The target is the bifunctional DNA primase/polymerase N-terminal domain of a Corynebacterium protein. Its site is a surface of strands and loops rich in arginine and lysine, against which a 93-residue minibinder lays its second and third helices.

Target sequence: MTQTARWARADKKKPITPTGRPASSTDNSTWSRYRDVQQGAGDGYGVMLGGGLGCYDLDHCIDDGVVASWAVEFIGEIPEEIVFMERSVSGTGIHVFVEADETPGYRRGKVERYSRGRFIRVTGVRLEV

Starting binder: NKKLKEVKKKYKELKKKMKKKKEKYKNVKEVDEKTKKEIKKERKELYDELFYDFEDEIDEVVDDNEDLVDYLFNDLMGYYDGLFDMYEELFNQ

All structures here are models, and the effects on binding are estimates that no experiment has tested. Each mutant changes one binder residue in the best design so far and is compared with that design.

## Mutant 1: Asp81 to Phe

Asp81, in helix 3, packs on the target's Pro104 and holds its Arg116 through a salt bridge and a backbone hydrogen bond. What happens when it becomes Phe?

Result: The predicted effect is strongly negative. The binder can no longer be placed reliably, probably because a bulky, uncharged ring cannot pair with the arginine.

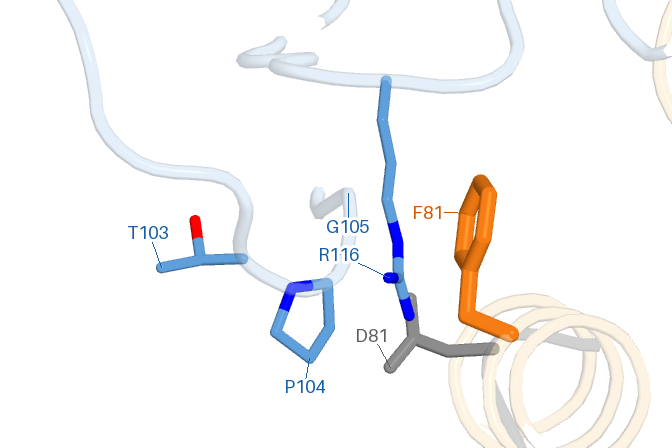
Asp81 to Phe, overlaid on the earlier pose near Pro104 and Arg116, with the old side chain gray, the new one orange and target residues blue. The close-ups each come from a single predicted structure, whose polar contacts are dashed; some don't hold up in repeat predictions, and the text doesn't count them.

## Mutant 2: Phe51 to His

Phe51, in helix 2, rests against the target's Tyr114 and Arg118. How does His fare here?

Result: Predicted affinity is lower. His keeps both contacts and adds a hydrogen bond to Arg118, which suggests that the larger, nonpolar ring is worth more than that bond.

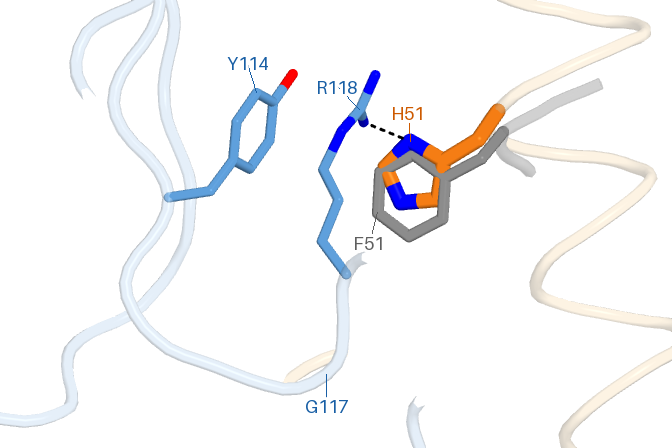
Phe51 to His, beside the target's Tyr114 and Arg118.

## Mutant 3: Asp70 to Phe

Asp70, in helix 3, packs on the target's Arg107 and Arg108, forms a salt bridge with Arg107 and hydrogen-bonds to the Gly109 backbone. What does Phe do in its place?

Result: The mutation is predicted to be highly deleterious, and no dependable binding arrangement emerges. Phe can make neither polar interaction, the likely cause.

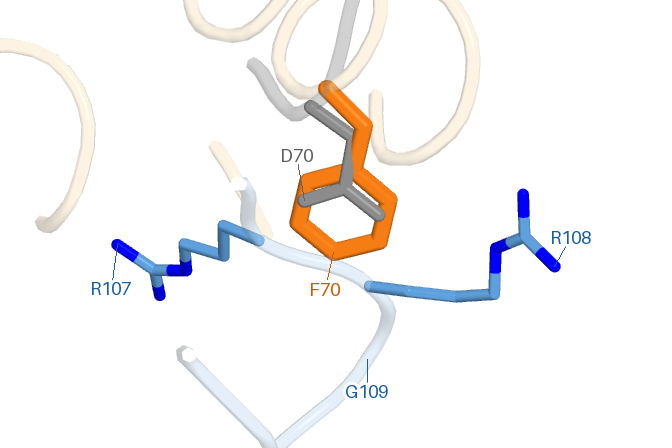
Asp70 to Phe, with the target's Arg107, Arg108 and Gly109.

## Mutant 4: Tyr52 to His

Tyr52, in helix 2, lies against the target's Lys13 and Lys14 and hydrogen-bonds to the Lys13 backbone. What follows from a change to His?

Result: The change is predicted to be neutral and is not kept. His still packs on both lysines, and the lost hydrogen bond appears dispensable.

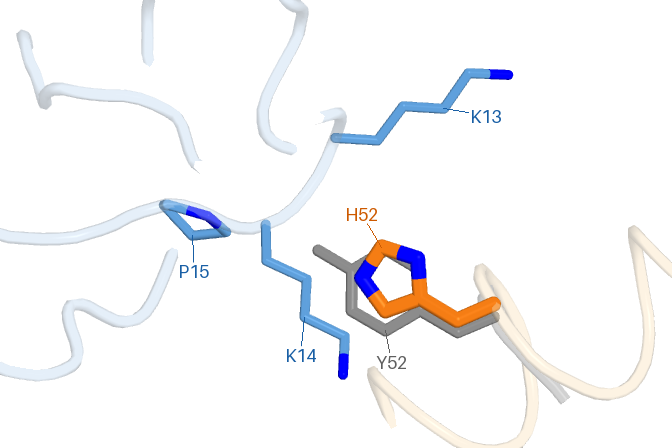
Tyr52 to His, next to the target's Lys13 and Lys14.

## Mutant 5: Glu55 to Asp

Glu55, in helix 2, forms a salt bridge with the target's Arg118 but also sits near its like-charged Glu112. Does shortening it to Asp matter?

Result: Predicted affinity is about the same, and Glu stays. Asp loses the bridge while remaining near Glu112, so that bridge may contribute little.

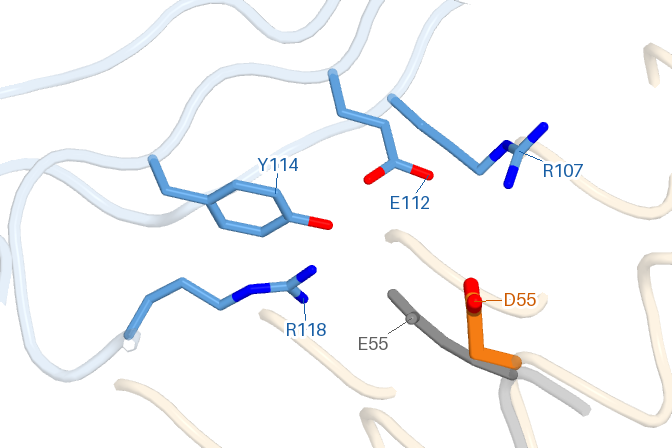
Glu55 to Asp, near the target's Glu112 and Arg118.

## Mutant 6: Tyr80 to Leu

Tyr80, in helix 3, only grazes the target's Thr26 and Gly117. What is the effect of Leu?

Result: The predicted effect is negative. Leu makes no lasting target contact, and although the binder's Met77 gains packing, its Val69, Phe73 and Asp81 each lose an interaction. Tyr80 may help position the helix.

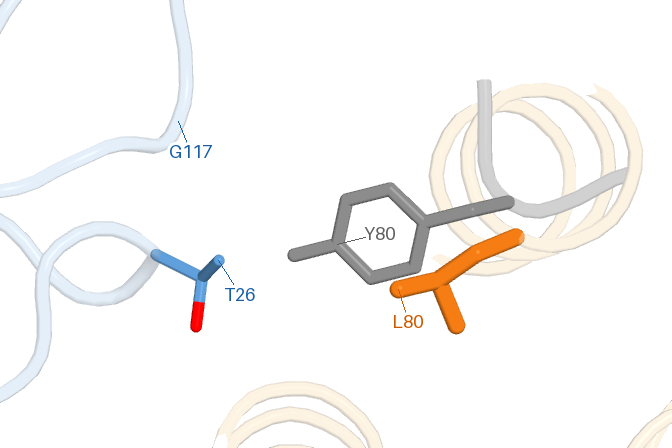
Tyr80 to Leu, with the target's Thr26 and Gly117.

## Mutant 7: Phe84 to Val

Phe84, in helix 3, spans the target's Thr26, Arg116 and Gly117. How does the smaller Val compare?

Result: Val is predicted to be deleterious. It reaches only Arg116, and a new salt bridge from the binder's Glu88 to that arginine apparently cannot replace the ring's coverage.

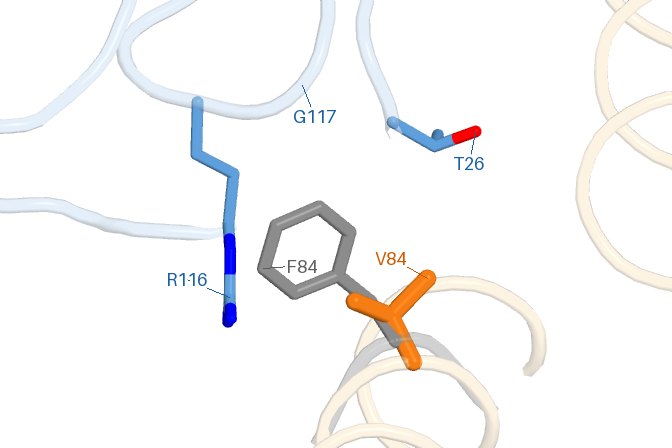
Phe84 to Val, among the target's Thr26, Arg116 and Gly117.

## Mutant 8: Arg43 to Gln

Arg43, in helix 2, leans on the target's Thr26. What happens with uncharged Gln?

Result: The predicted effect is negligible, so Arg remains. Gln touches Thr26 too, suggesting that this contact needs no charge.

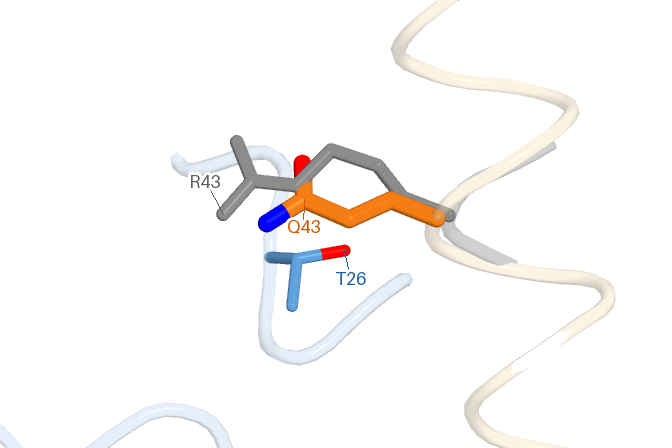
Arg43 to Gln, beside the target's Thr26.

## Mutant 9: Lys40 to His

Lys40, in helix 2, packs on the target's Asp27 and forms a salt bridge with it. What comes of substituting His?

Result: Predicted affinity is much higher, and this mutant becomes the best design so far. His keeps the packing on Asp27 without the salt bridge. A compact ring may suit this loop better than a flexible lysine, but the contacts do not explain the gain.

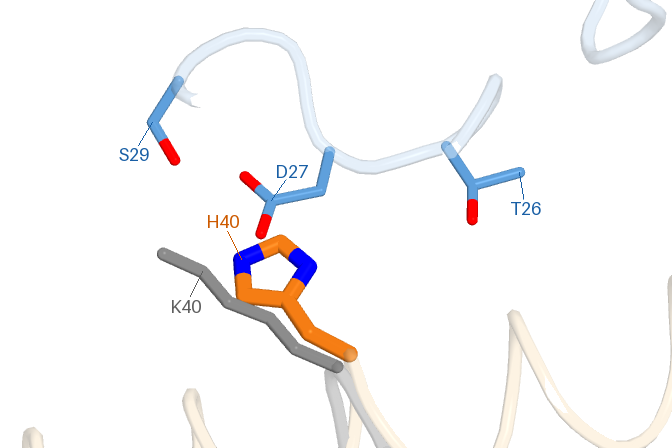
Lys40 to His, near the target's Thr26 and Asp27.

## Mutant 10: Phe84 to Asp

With His40 now in the binder, Phe84 still covers the target's Thr26, Arg116 and Gly117. How does an acidic Asp fare there?

Result: The mutation is predicted to be strongly deleterious. Asp forms a salt bridge with Arg116 but gives up the ring's packing. As with Val, broad coverage seems to outweigh an added charge pair.

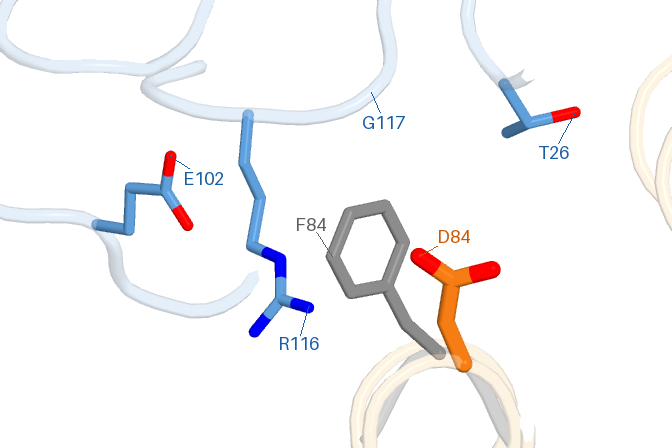
Phe84 to Asp, with the target's Thr26, Arg116 and Gly117.

## Mutant 11: Tyr52 to Lys

The binder's Tyr52 packs on the target's Lys13 and Lys14 and bonds to the Lys13 backbone. What does Lys do here?

Result: The predicted effect is negative. The new side chain merely brushes Lys14, plausibly because like charges repel. Hydrogen bonds gained by the binder's Arg43 and Tyr80 do not make up the difference.

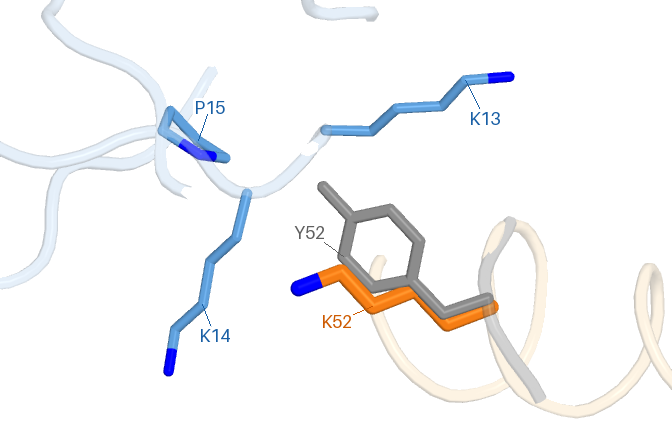
Tyr52 to Lys, facing the target's Lys13 and Lys14.

## Mutant 12: Asn74 to Pro

Asn74, in helix 3, packs on the target's Tyr106 and hydrogen-bonds to its Arg107 backbone. What is the effect of Pro?

Result: Predicted affinity is far lower, and the binder's placement becomes uncertain. Pro cannot supply that bond and probably distorts the helix as well.

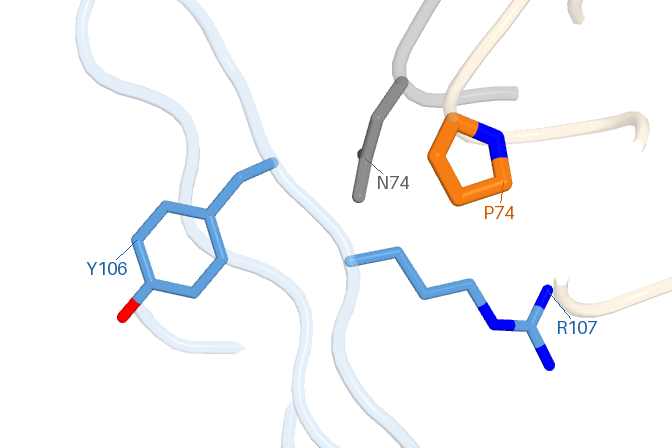
Asn74 to Pro, beside the target's Tyr106 and Arg107.

## Mutant 13: Asn74 to Asp

The same Asn74 meets the target's Tyr106 and Arg107 backbone. What if it becomes Asp, similar in shape but charged?

Result: The predicted effect is severely negative, with no trustworthy complex. The Asn amide can donate a hydrogen bond to a backbone carbonyl, whereas neither Asp nor Pro can, which may explain both outcomes.

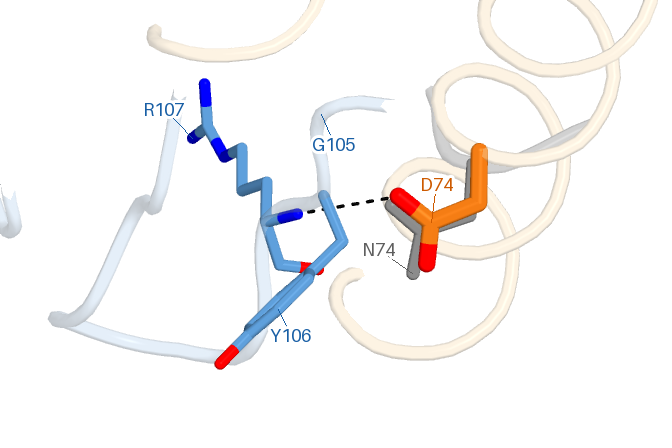
Asn74 to Asp, near the target's Gly105, Tyr106 and Arg107.

## Mutant 14: Phe84 to Pro

The binder's Phe84 lies across the target's Thr26, Arg116 and Gly117. How does Pro compare?

Result: Pro is predicted to be highly deleterious. It has no stable contact with the target, again pointing to lost ring packing, perhaps compounded by helix strain.

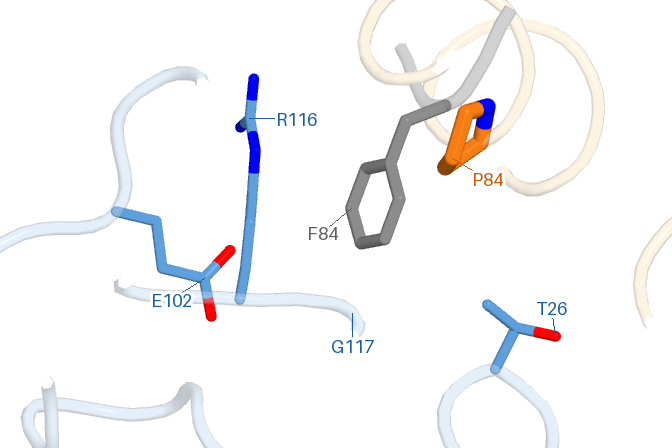
Phe84 to Pro, with the target's Thr26, Arg116 and Gly117.

## Mutant 15: Asp56 to Gln

Asp56, in helix 2, has no persistent contact with the target. Does changing it to Gln matter?

Result: The mutation is predicted to be neutral, and Asp stays. Gln does not engage the target either, which likely explains the indifference, although the binder's Lys44 gains a hydrogen bond to the target's Ala23 backbone.

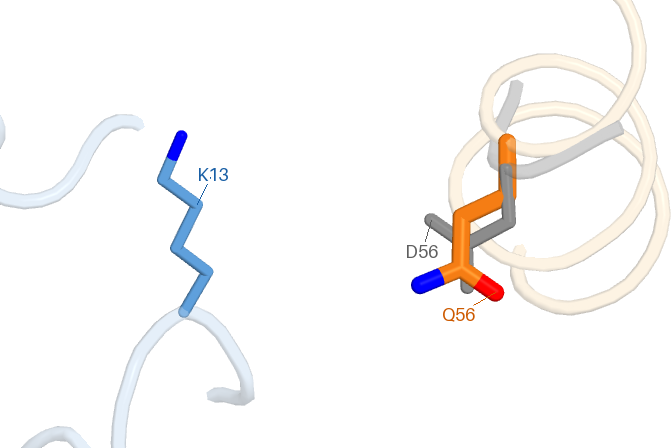
Asp56 to Gln, with the target's Lys13.

## Mutant 16: Tyr52 to Val

Tyr52 of the binder still contacts the target's Lys13 and Lys14, including the Lys13 backbone. What happens with small, nonpolar Val?

Result: The mutation is predicted to be beneficial and joins His40 in the best design so far. Val packs on both lysines without the hydrogen bond. Elsewhere, the binder's Glu55 gains a salt bridge to the target's Lys13, Tyr47 packs on its Ser25, and Lys44 bonds to its Ala23 backbone. A compact, uncharged side chain may let helix 2 settle more favorably.

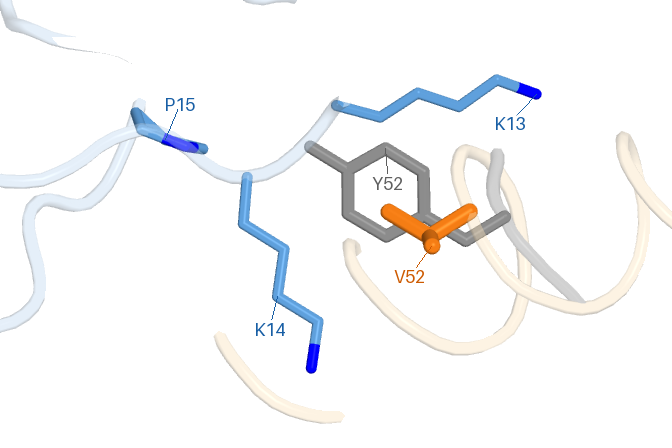
Tyr52 to Val, against the target's Lys13 and Lys14.

## Mutant 17: Tyr47 to Pro

In the design carrying His40 and Val52, Tyr47 of helix 2 packs on the target's Ser25 and Arg118 and hydrogen-bonds to its Phe119 backbone. What does Pro do here?

Result: Predicted affinity is lower. Pro only skims the target's Ser24 to Thr26, while the binder's His40 and Arg43 trade packing for hydrogen bonds. Losing the tyrosine's reach is the probable cost.

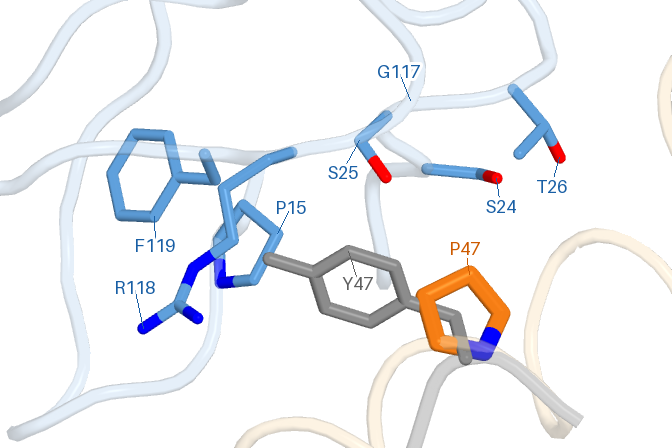
Tyr47 to Pro, near the target's Ser25, Arg118 and Phe119.

## Mutant 18: Tyr80 to Leu

The binder's Tyr80 lightly touches the target's Thr26 and Gly117. How does Leu fare now that His40 and Val52 are present?

Result: The predicted effect is strongly negative, a larger loss than before. Leu again lacks steady contact, and the binder's Val52, Val69 and Phe73 lose packing despite gains at Arg43 and Asn74. This reinforces the idea that Tyr80 supports the interface indirectly.

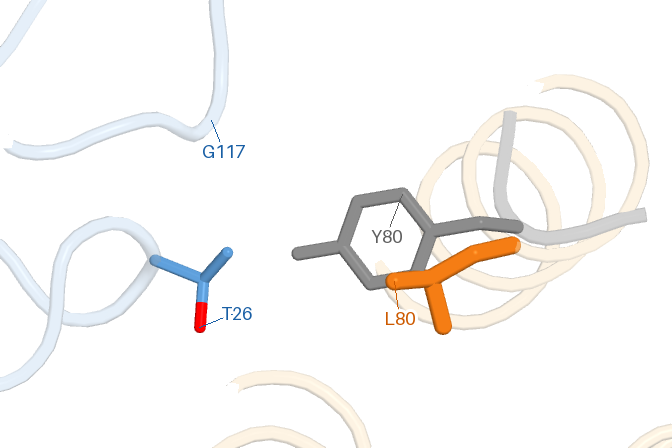
Tyr80 to Leu, beside the target's Thr26 and Gly117.

## Mutant 19: Tyr47 to Met

The binder's Tyr47 contacts the target's Ser25, Arg118 and Phe119 backbone. What follows from a change to flexible, nonpolar Met?

Result: Predicted affinity is much lower. Met makes only glancing contacts, and the binder's Glu55, Met77 and Asp81 each lose an interaction. Both replacements lack the ring and hydroxyl, which likely anchor this region, though the contacts leave unclear why Met costs more than Pro.

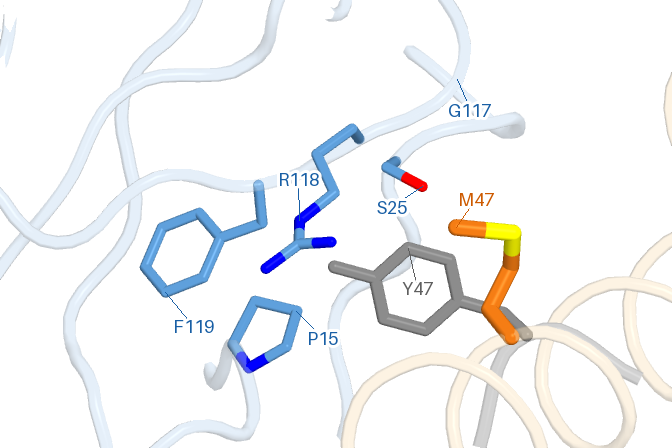
Tyr47 to Met, with the target's Ser25, Arg118 and Phe119.

## What this target wants from a binder

The best design overall carries Lys40 to His and Tyr52 to Val. Its predicted affinity is much higher than that of the starting binder, and its interface is modeled with confidence.

Final binder: NKKLKEVKKKYKELKKKMKKKKEKYKNVKEVDEKTKKEIHKERKELYDELFVDFEDEIDEVVDDNEDLVDYLFNDLMGYYDGLFDMYEELFNQ

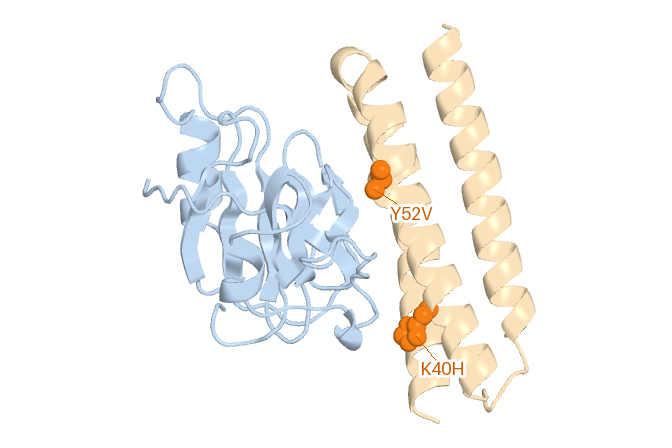
The final complex, with the target pale blue, the binder pale orange and the changed side chains, His40 and Val52, as orange spheres.

On helix 3, the predictions favor polar side chains matched to their partners: acidic Asp70 and Asp81 for the target's Arg107 and Arg116, and the Asn74 amide for the Arg107 backbone. They also favor aromatic rings in the binder, with Tyr47 and Phe51 against the target's Arg118, Phe84 across its Thr26, Arg116 and Gly117, and Tyr80 as apparent support.

On helix 2, the preferred residues are His40 beside the target's Asp27 and small, nonpolar Val52 against its Lys13 and Lys14. Binder positions 43, 55 and 56 tolerate the mild changes tried.

The predictions argue against Pro in the contacting helices, a positive charge at binder position 52, Asp at 74, Phe in place of Asp70 or Asp81, and trading aromatic packing at 51 or 84 for a hydrogen bond or salt bridge.